Student: The target is a DUF5374 domain-containing protein from Pasteurellaceae: MINPIQKAESFSSVMIALMIFSLLYLSYSQWQSKQNQRSNFLYQQKQALQIAENQISLQMANHACEKSILRNGLRFDIACSQQQIKVNFPLGEVIIR

The starting antibody Fv, numbered sequentially along each chain, is: VH: QVQLVQSGAEVKKPGASVKVSCKASGYTFTDYDMHWVRQAPGQGLEWMGEINFNLGNTNYNEKFNTRVTMTRDTSTSTVYMELSSLRSEDTAVYYCVLEPPSGYLPGLAYWGQGTTVTVSS VL: DIQLTQSPSFLSASVGDRVTITCSASTSVGRVEWYQQKPGKAPKLLIYTDTNLLSGVPSRFSGSGSGTEFTLTISSLQPEDFATYYCHQVEGKLHTFGQGTKLEIK

Computed backbone of the complex, before any changes:
Amino acid sequence: MINPIQKAESFSSVMIALMIFSLLYLSYSQWQSKQNQRSNFLYQQKQALQIAENQISLQMANHACEKSILRNGLRFDIACSQQQIKVNFPLGEVIIR
Amino acid sequence: QVQLVQSGAEVKKPGASVKVSCKASGYTFTDYDMHWVRQAPGQGLEWMGEINFNLGNTNYNEKFNTRVTMTRDTSTSTVYMELSSLRSEDTAVYYCVLEPPSGYLPGLAYWGQGTTVTVSS
Amino acid sequence: DIQLTQSPSFLSASVGDRVTITCSASTSVGRVEWYQQKPGKAPKLLIYTDTNLLSGVPSRFSGSGSGTEFTLTISSLQPEDFATYYCHQVEGKLHTFGQGTKLEIK
Repeated sequence: MINPIQKAESFSSVMIALMIFSLLYLSYSQWQSKQNQRSNFLYQQKQALQIAENQISLQMANHACEKSILRNGLRFDIACSQQQIKVNFPLGEVIIR
Repeated sequence: QVQLVQSGAEVKKPGASVKVSCKASGYTFTDYDMHWVRQAPGQGLEWMGEINFNLGNTNYNEKFNTRVTMTRDTSTSTVYMELSSLRSEDTAVYYCVLEPPSGYLPGLAYWGQGTTVTVSS
Repeated sequence: DIQLTQSPSFLSASVGDRVTITCSASTSVGRVEWYQQKPGKAPKLLIYTDTNLLSGVPSRFSGSGSGTEFTLTISSLQPEDFATYYCHQVEGKLHTFGQGTKLEIK
């Protein structure tokens, strides 16, 4: 049978291993979360840029800009001026001149 | 404080045209969109279209697209709405409505006093 | 074309009551605004971008919803709240008003 000192070392080794695996899991989970956030931002930014470019086409045809667009469950709010076109989305904004 | 002052009431015959003016003052922003909304007696609100004051670009409700023209005079801060080929169902109160640019009060924030247009034979 | 249907069209309530007005869109819409109109006067903006209370509007007013279903709630009616209420939607360049809800004193 395992003597008291060996039993304590074996239990300590298991606790250390669990702590190491927990830290690795947390590190991986944080990394994956950041990558998902970055991917979500780029997805929204791409759509917002396409929407902003569409506003340029409308202005060139002497039509007013759009105001608000719901696309793929995301709201894009558009503000057009003489100097710029701004499109706001949930995770950020794009501005073009 | 933003003020919108519209031209006075008009009585027109069917087939005529009406041109309503809206003079804006008291704002600090350099651009805005002017909307026109009408309300027939006892009825709800109906959006007619908009014009951007600086750019002059327009966006009309399809229902009115062939009959409505919106223009502006930047030197007098005045916006005009002209509705042609008038019918009796065009009898309504016509409101000009100022929408400020981003960073100010959003939406249809400032309303004129309304202009009553009556179309009768 | 986008239809906005308000429910109810008429509502009778007492001072102090909690009131909810619903605006249903035929398709998902970009944003909704709420307006109050008293007889003989121009409409007044209460709530913009679905849920945001305009400065100077009493806190008893609140907005909620997204997509196709939007609500305006008055938590405790006051005598000055008896009016007609309109929702208004914007999707792309398309603007639509609901038919209105007349709120009367009981």

Tutor: None of these binders has been made or tested, so structures and binding effects alike are predictions.

Student: In the first trial, what is the predicted binding consequence of H:Asn54Gln/L:Gly30Trp, in the binder's heavy and light chains?

Tutor: A steep decline. H:Asn54 lies against target Gln82, and the L:Gly30 backbone hydrogen-bonds to target Arg75. The variant has no reliable placement. Tryptophan may crowd the light-chain loop, though either edit could be responsible.

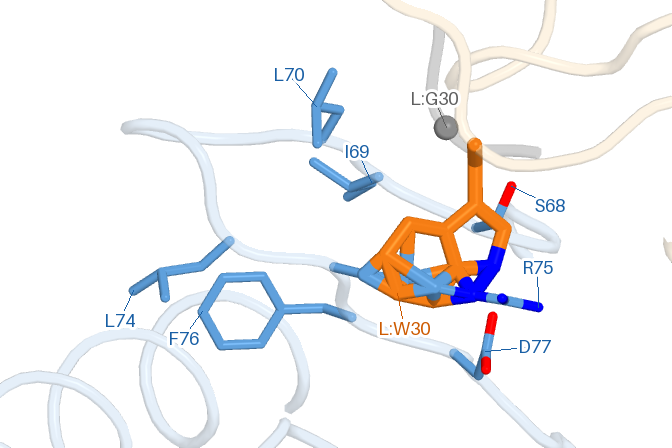
L:Gly30Trp near target Leu70 and Arg75, with the old side chain gray, the new one orange and target residues blue. Each close-up shows one of several predicted models, with close polar atoms joined by dashes; the description keeps to bonds found in a majority of the models.

Student: Is H:Asp31His/L:Lys93Tyr predicted to bind worse than the baseline?

Tutor: Yes, far worse. H:Asp31 grazes target Cys80 and Ser81, while L:Lys93 rests on Cys65 and Glu66. Losing a flexible cation beside that glutamate may hurt, but the modelled complex is too uncertain to say.

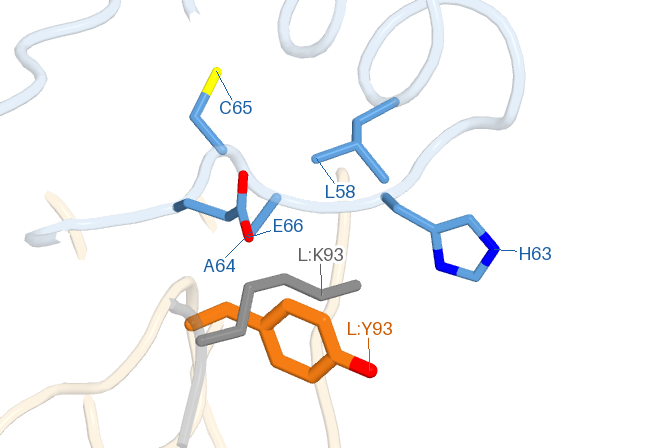
L:Lys93Tyr overlaid on the earlier pose, near target Cys65 and Glu66.

Student: Before I order L:Ser28Val/L:Arg31Ile/L:Gly92Ile, is it expected to hurt binding?

Tutor: Yes, severely, with no dependable pose. L:Ser28 only brushes target Leu70, but L:Arg31 forms a salt bridge with Asp77, and L:Gly92 pairs its backbone with Lys67 and Ser68. Isoleucine cannot supply the charge and may distort that pairing.

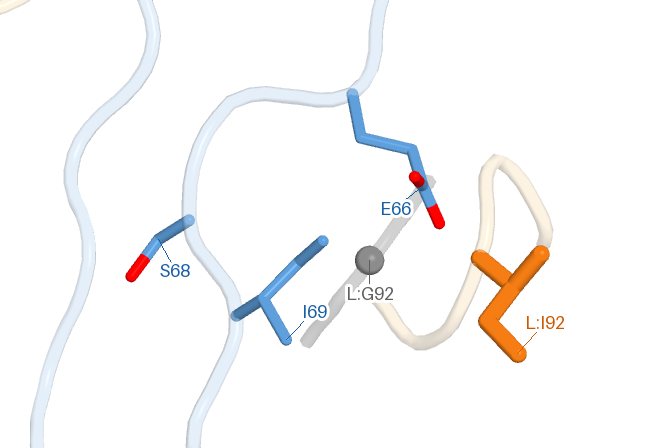
L:Gly92Ile beside target Glu66, Ser68 and Ile69.

Student: How would you classify the predicted effect of H:Asn57Tyr/L:Arg31Thr on affinity?

Tutor: Detrimental. H:Asn57 sits against target Asn62 through Ala64 and hydrogen-bonds to the His63 backbone. The new pose is uncertain, but threonine cannot replace the salt bridge from L:Arg31 to Asp77.

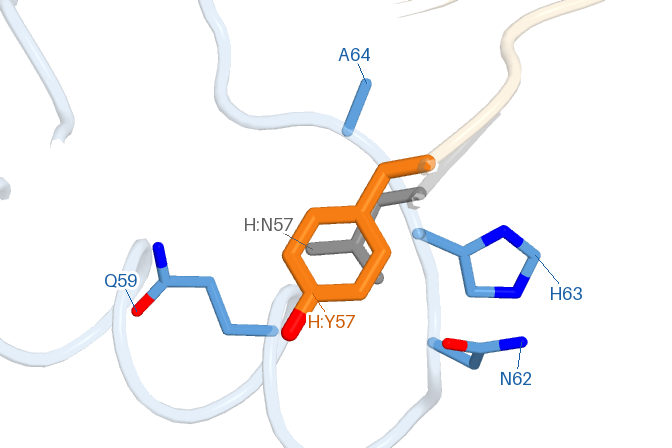
H:Asn57Tyr near target Asn62, His63 and Ala64.

Student: What verdict does H:Leu55Arg/L:Val29Met get?

Tutor: Favourable; predicted binding rises, and this becomes the baseline. H:Leu55 lay on target Gln82, whereas arginine reaches Gln59, packing there and hydrogen-bonding to its backbone. L:Met29 remains peripheral. H:Asp31 gains a bond to the Gln82 backbone, while H:Thr58 loses one to Ala64. Arginine's reach plausibly helps, though neither edit is isolated.

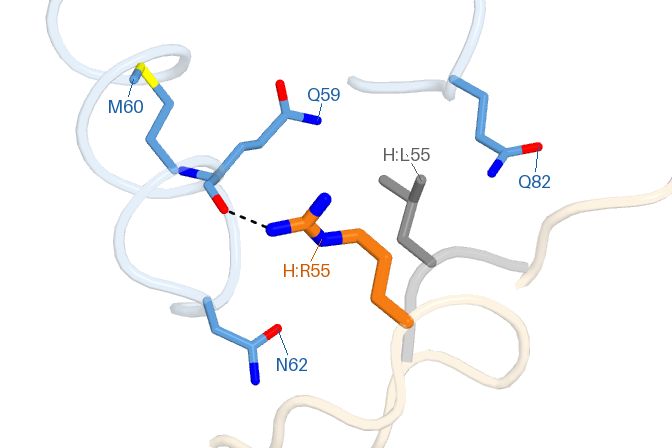
H:Leu55Arg with target Gln59 and Gln82.

Student: Would H:Asn57Thr/L:His95Tyr be a stronger or weaker candidate?

Tutor: Weaker, the predictions suggest. H:Thr57 keeps the contact with target Asn62, and L:Tyr95 hydrogen-bonds to Lys67, which histidine hardly reached. However, H:Asp31 loses its Gln82 bond, so a new contact need not mean a net gain.

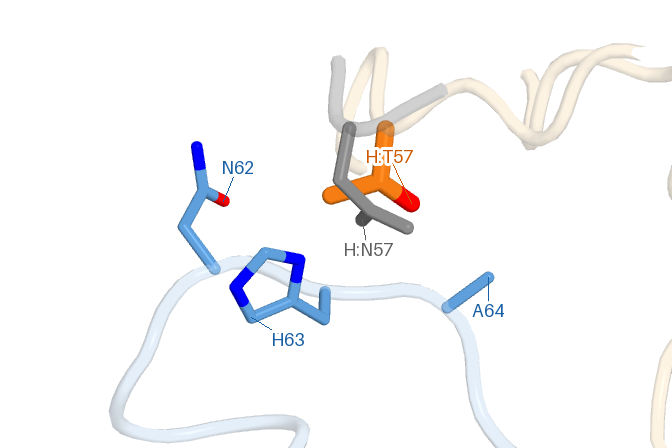
H:Asn57Thr near target Asn62 and His63.

Student: Briefly, what is the predicted consequence of H:Asn57Ser/L:Asp50Ser?

Tutor: A large decline, without a trustworthy pose. The edits shorten the side chain touching target Asn62 and remove the acid paired with Arg75. That lost salt bridge is a plausible cause.

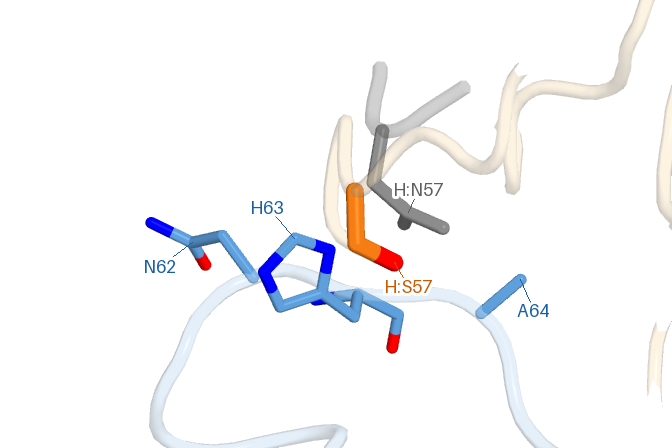
H:Asn57Ser near target Asn62 and Ala64.

Student: Is H:Thr30Leu/L:Lys93Leu expected to bind worse than the baseline?

Tutor: Yes, much worse. H:Leu30 skims target Gln82, as threonine did. L:Leu93 keeps Ala64 and Glu66 but loses Cys65, and the bond from H:Asp31 to Gln82 disappears. Removing positive charge near Glu66 may add to the cost.

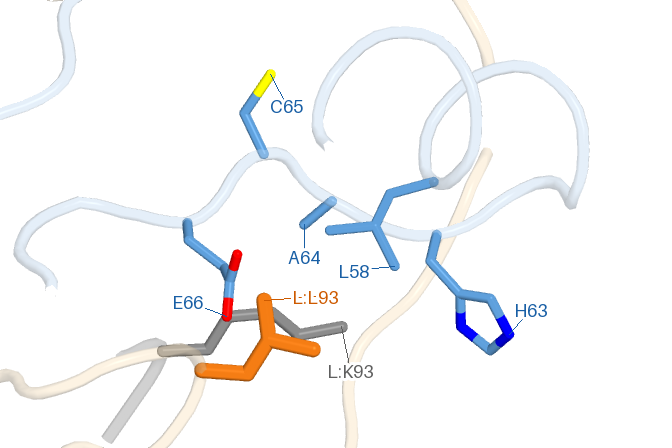
L:Lys93Leu beside target Ala64, Cys65 and Glu66.

Student: Would H:Asp31Tyr/H:Asp33Glu/L:Arg31Lys harm modelled binding?

Tutor: Yes, badly, and its placement is unresolved. In the baseline, H:Asp31 bonds to target Gln82, H:Asp33 pairs with Lys67, and the L:Arg31 backbone bonds to Ser68. Two edits preserve charge, so side-chain geometry may matter, or the tyrosine may be responsible.

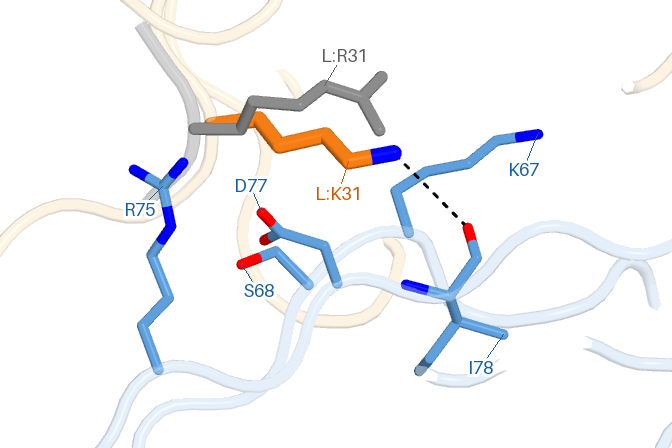
L:Arg31Lys near target Ser68 and Asp77.

Student: Is H:Asp31Asn/H:Arg55Gly/H:Asn57Tyr predicted to be enhancing, neutral or detrimental?

Tutor: Strongly detrimental. H:Tyr57 extends its contact from target Asn62 to His63 and Ala64, but H:Asn31 and H:Gly55 let go of Gln82 and Gln59. The broader packing apparently cannot repay those lost hydrogen bonds.

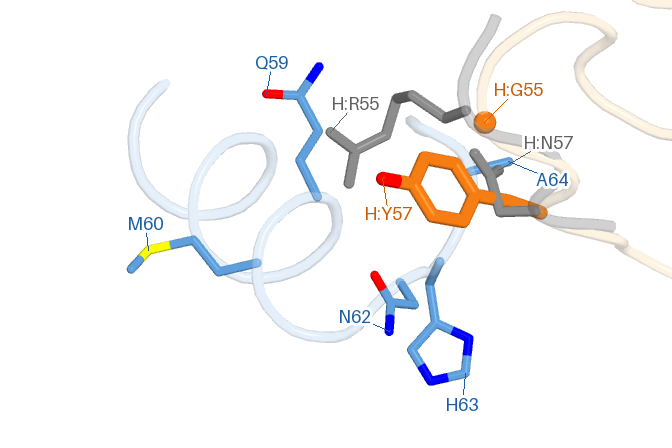
H:Asn57Tyr/H:Arg55Gly near target Gln59, Asn62 and His63.

Student: What is the verdict on L:Ser28Thr/L:Arg31Ser?

Tutor: Very unfavourable; predicted binding falls and no convincing pose emerges. L:Ser28 is marginal to target Leu70, while L:Arg31 bonds to Ser68 through its backbone. Serine retains that backbone, so arginine's side chain may matter too.

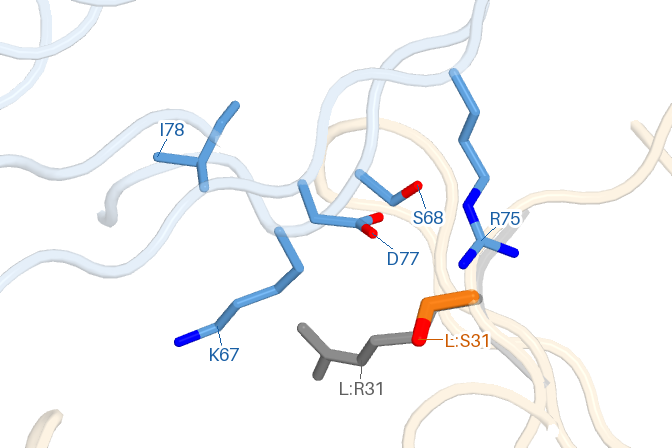
L:Arg31Ser near target Ser68 and Asp77.

Student: Does H:Asn57Tyr/L:Met29Asn make a stronger or weaker candidate?

Tutor: Weaker, as modelled. Tyrosine again covers target Asn62 through Ala64, and L:Asn29, like methionine, only grazes Leu70 and Arg75. L:Arg31 gains a bond to the Lys67 backbone, but H:Glu50 loses its Lys67 salt bridge, H:Asp31 its Gln82 bond, and H:Arg55 its Gln59 packing.

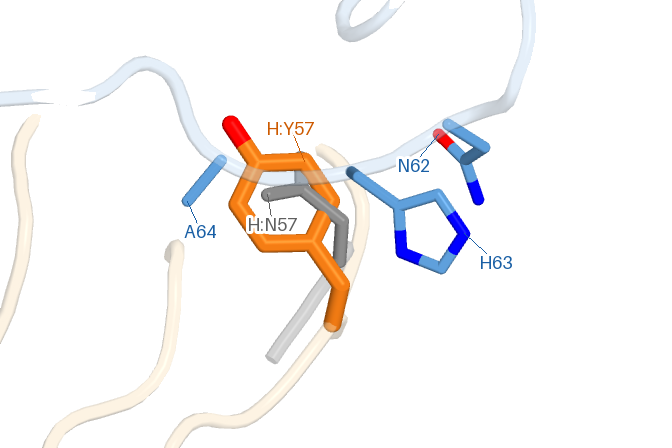
H:Asn57Tyr beside target Asn62, His63 and Ala64.

Student: What happens to predicted binding with L:Arg31Phe/L:Val90Ala?

Tutor: It drops sharply, leaving the pose in doubt. Phenylalanine replaces the cation beside target Ser68 and Asp77 with a nonpolar ring, while alanine trims the side chain resting on Lys67. Either could be costly.

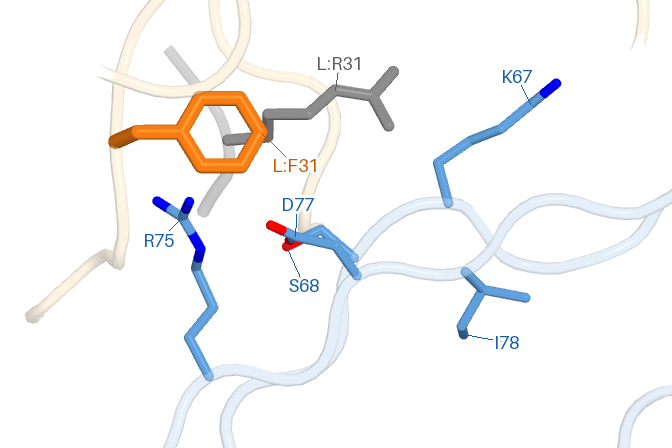
L:Arg31Phe overlaid on the earlier pose, near target Ser68 and Asp77.

Student: Is H:Asn57Tyr/L:Met29Gly predicted to bind worse than the baseline?

Tutor: No, they're comparable, and the baseline stays. H:Tyr57 packs as before, and the H:Glu50 bridge and H:Arg55 packing again vanish. But L:Gly29 bonds through its backbone to target Ser68, and H:Asp31 keeps Gln82. With this tyrosine present, glycine outperforms L:Asn29, perhaps by letting the loop settle closer.

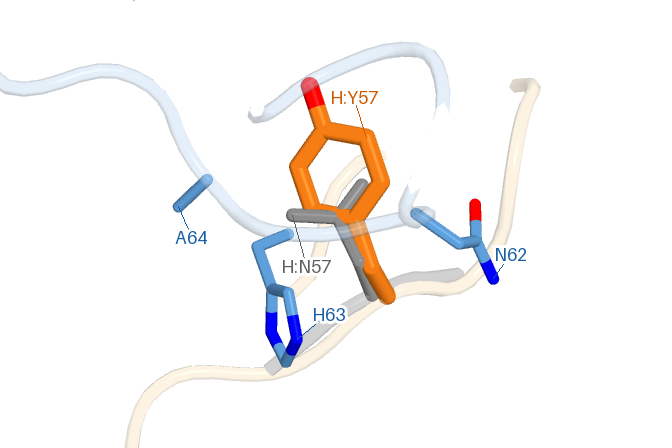
H:Asn57Tyr with target Asn62, His63 and Ala64.

Student: Before I order H:Asn54Arg/H:Pro100Leu/H:Leu105Phe, is binding expected to suffer?

Tutor: No, it should improve, and all three edits enter the baseline. H:Arg54 packs on target Gln82, where asparagine made a hydrogen bond. Neither H:100 nor H:105 touches the target consistently, before or after, so the contacts leave the gain unexplained.

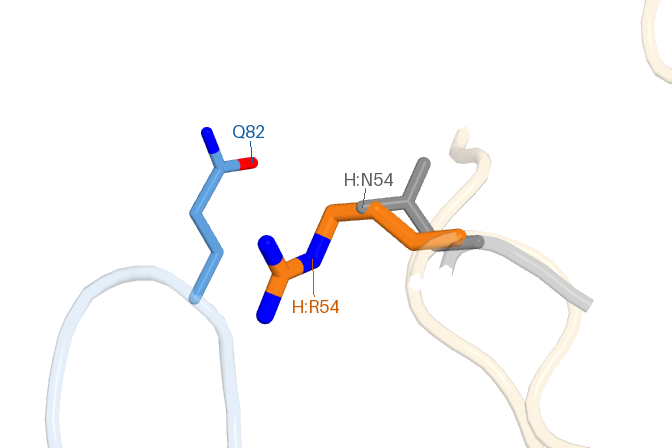
H:Asn54Arg beside target Gln82.

Student: How would you classify H:Glu50Leu/H:Pro101Ile?

Tutor: Enhancing for predicted affinity, so both carry forward. H:Pro101 touched only target Ser81, while isoleucine spans Ala79, Cys80 and Ser81. H:Leu50 gives up the Lys67 salt bridge, which H:Asp33 and H:Glu99 also provide. H:Asn57 gains bonds to the Gln59 and His63 backbones, though the light chain loses several hydrogen bonds. Wider nonpolar packing may outweigh the losses.

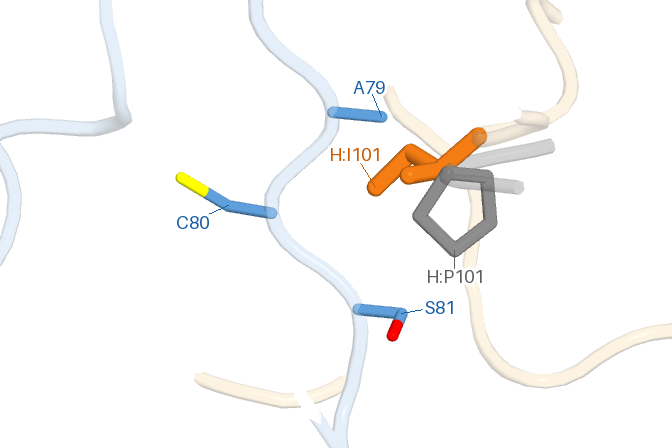
H:Pro101Ile against target Ala79, Cys80 and Ser81.

Student: What verdict would you give H:Phe105Tyr/L:Asp50Asn?

Tutor: Highly unfavourable; predicted binding falls, with no secure pose. In the baseline, H:Phe105 now lies across target Asp77, Ile78, Ala79 and Asn88, where an added hydroxyl might not fit. L:Asn50 also removes the charge facing Arg75, as serine did.

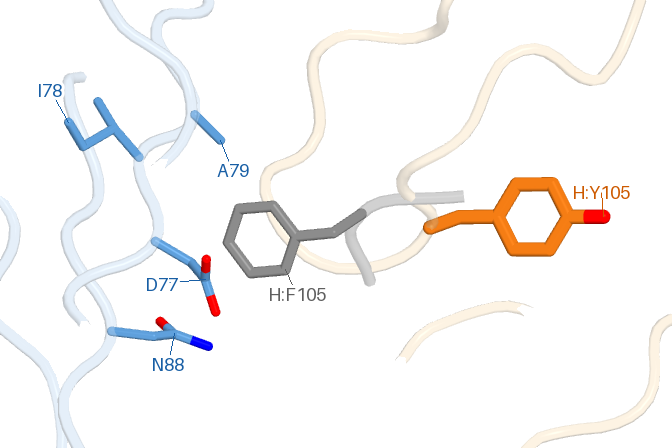
H:Phe105Tyr overlaid on the earlier pose, near target Asp77, Ile78, Ala79 and Asn88.

Student: Would H:Arg55Gln/L:Ser28Phe be stronger or weaker?

Tutor: Far weaker by prediction, and its position on the target is unclear. Glutamine shortens and neutralizes the side chain lying on target Gln59, while phenylalanine adds bulk near Leu70. Their effects cannot be separated.

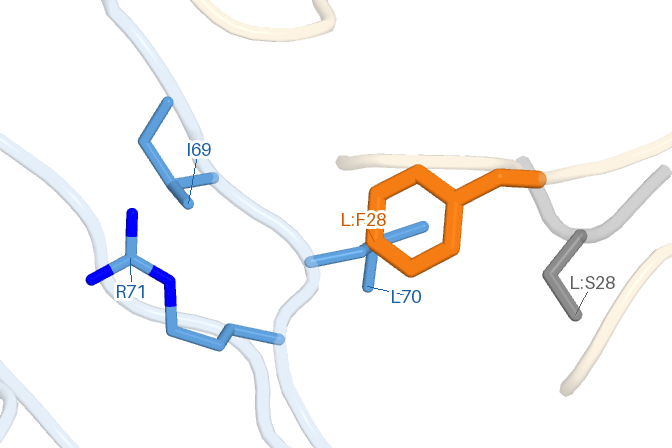
L:Ser28Phe overlaid on the earlier pose, near target Ile69, Leu70 and Arg71.

Student: Which design is best overall?

Tutor: The one carrying H:Glu50Leu/H:Asn54Arg/H:Leu55Arg/H:Pro100Leu/H:Pro101Ile/H:Leu105Phe/L:Val29Met. It has a confidently modelled interface and is predicted to bind far better than the start.

Its sequence is: VH: QVQLVQSGAEVKKPGASVKVSCKASGYTFTDYDMHWVRQAPGQGLEWMGLINFRRGNTNYNEKFNTRVTMTRDTSTSTVYMELSSLRSEDTAVYYCVLELISGYFPGLAYWGQGTTVTVSS VL: DIQLTQSPSFLSASVGDRVTITCSASTSMGRVEWYQQKPGKAPKLLIYTDTNLLSGVPSRFSGSGSGTEFTLTISSLQPEDFATYYCHQVEGKLHTFGQGTKLEIK

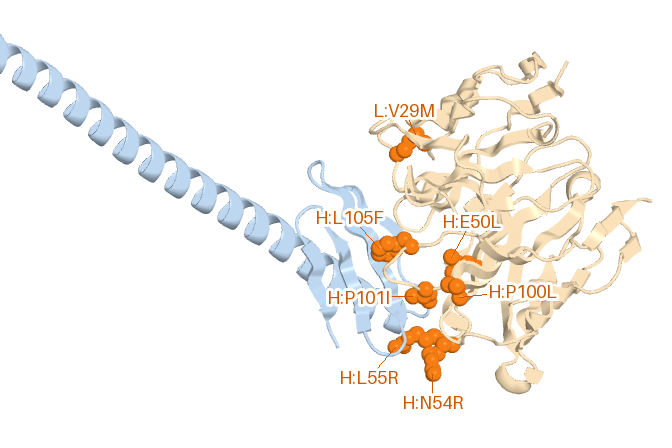
The final complex, with the target pale blue, the binder pale orange and side chains changed from the start as orange spheres.

Student: What does this target want from a binder?

Tutor: The predictions favour complementary charges: H:Asp33 and H:Glu99 for target Lys67, L:Asp50 for Arg75, and L:Arg31 for Asp77. They favour nonpolar packing from H:Ile101 and H:Phe105 along the target's Asp77 to Ser81 strand, and from L:Val90 on Lys67.

Around these, long arginines at H:54 and H:55 meet target Gln82 and Gln59. H:Asp31 and H:Asn57 hydrogen-bond to exposed target backbone, and L:Gly92 pairs with the Lys67 and Ser68 backbone.

They disfavour replacing L:Arg31, L:Asp50, L:Lys93 or H:Asp31, shortening H:Arg55, and adding bulk at L:Ser28, L:Gly30 or L:Gly92. Since those edits always came with others, each caution is an inference.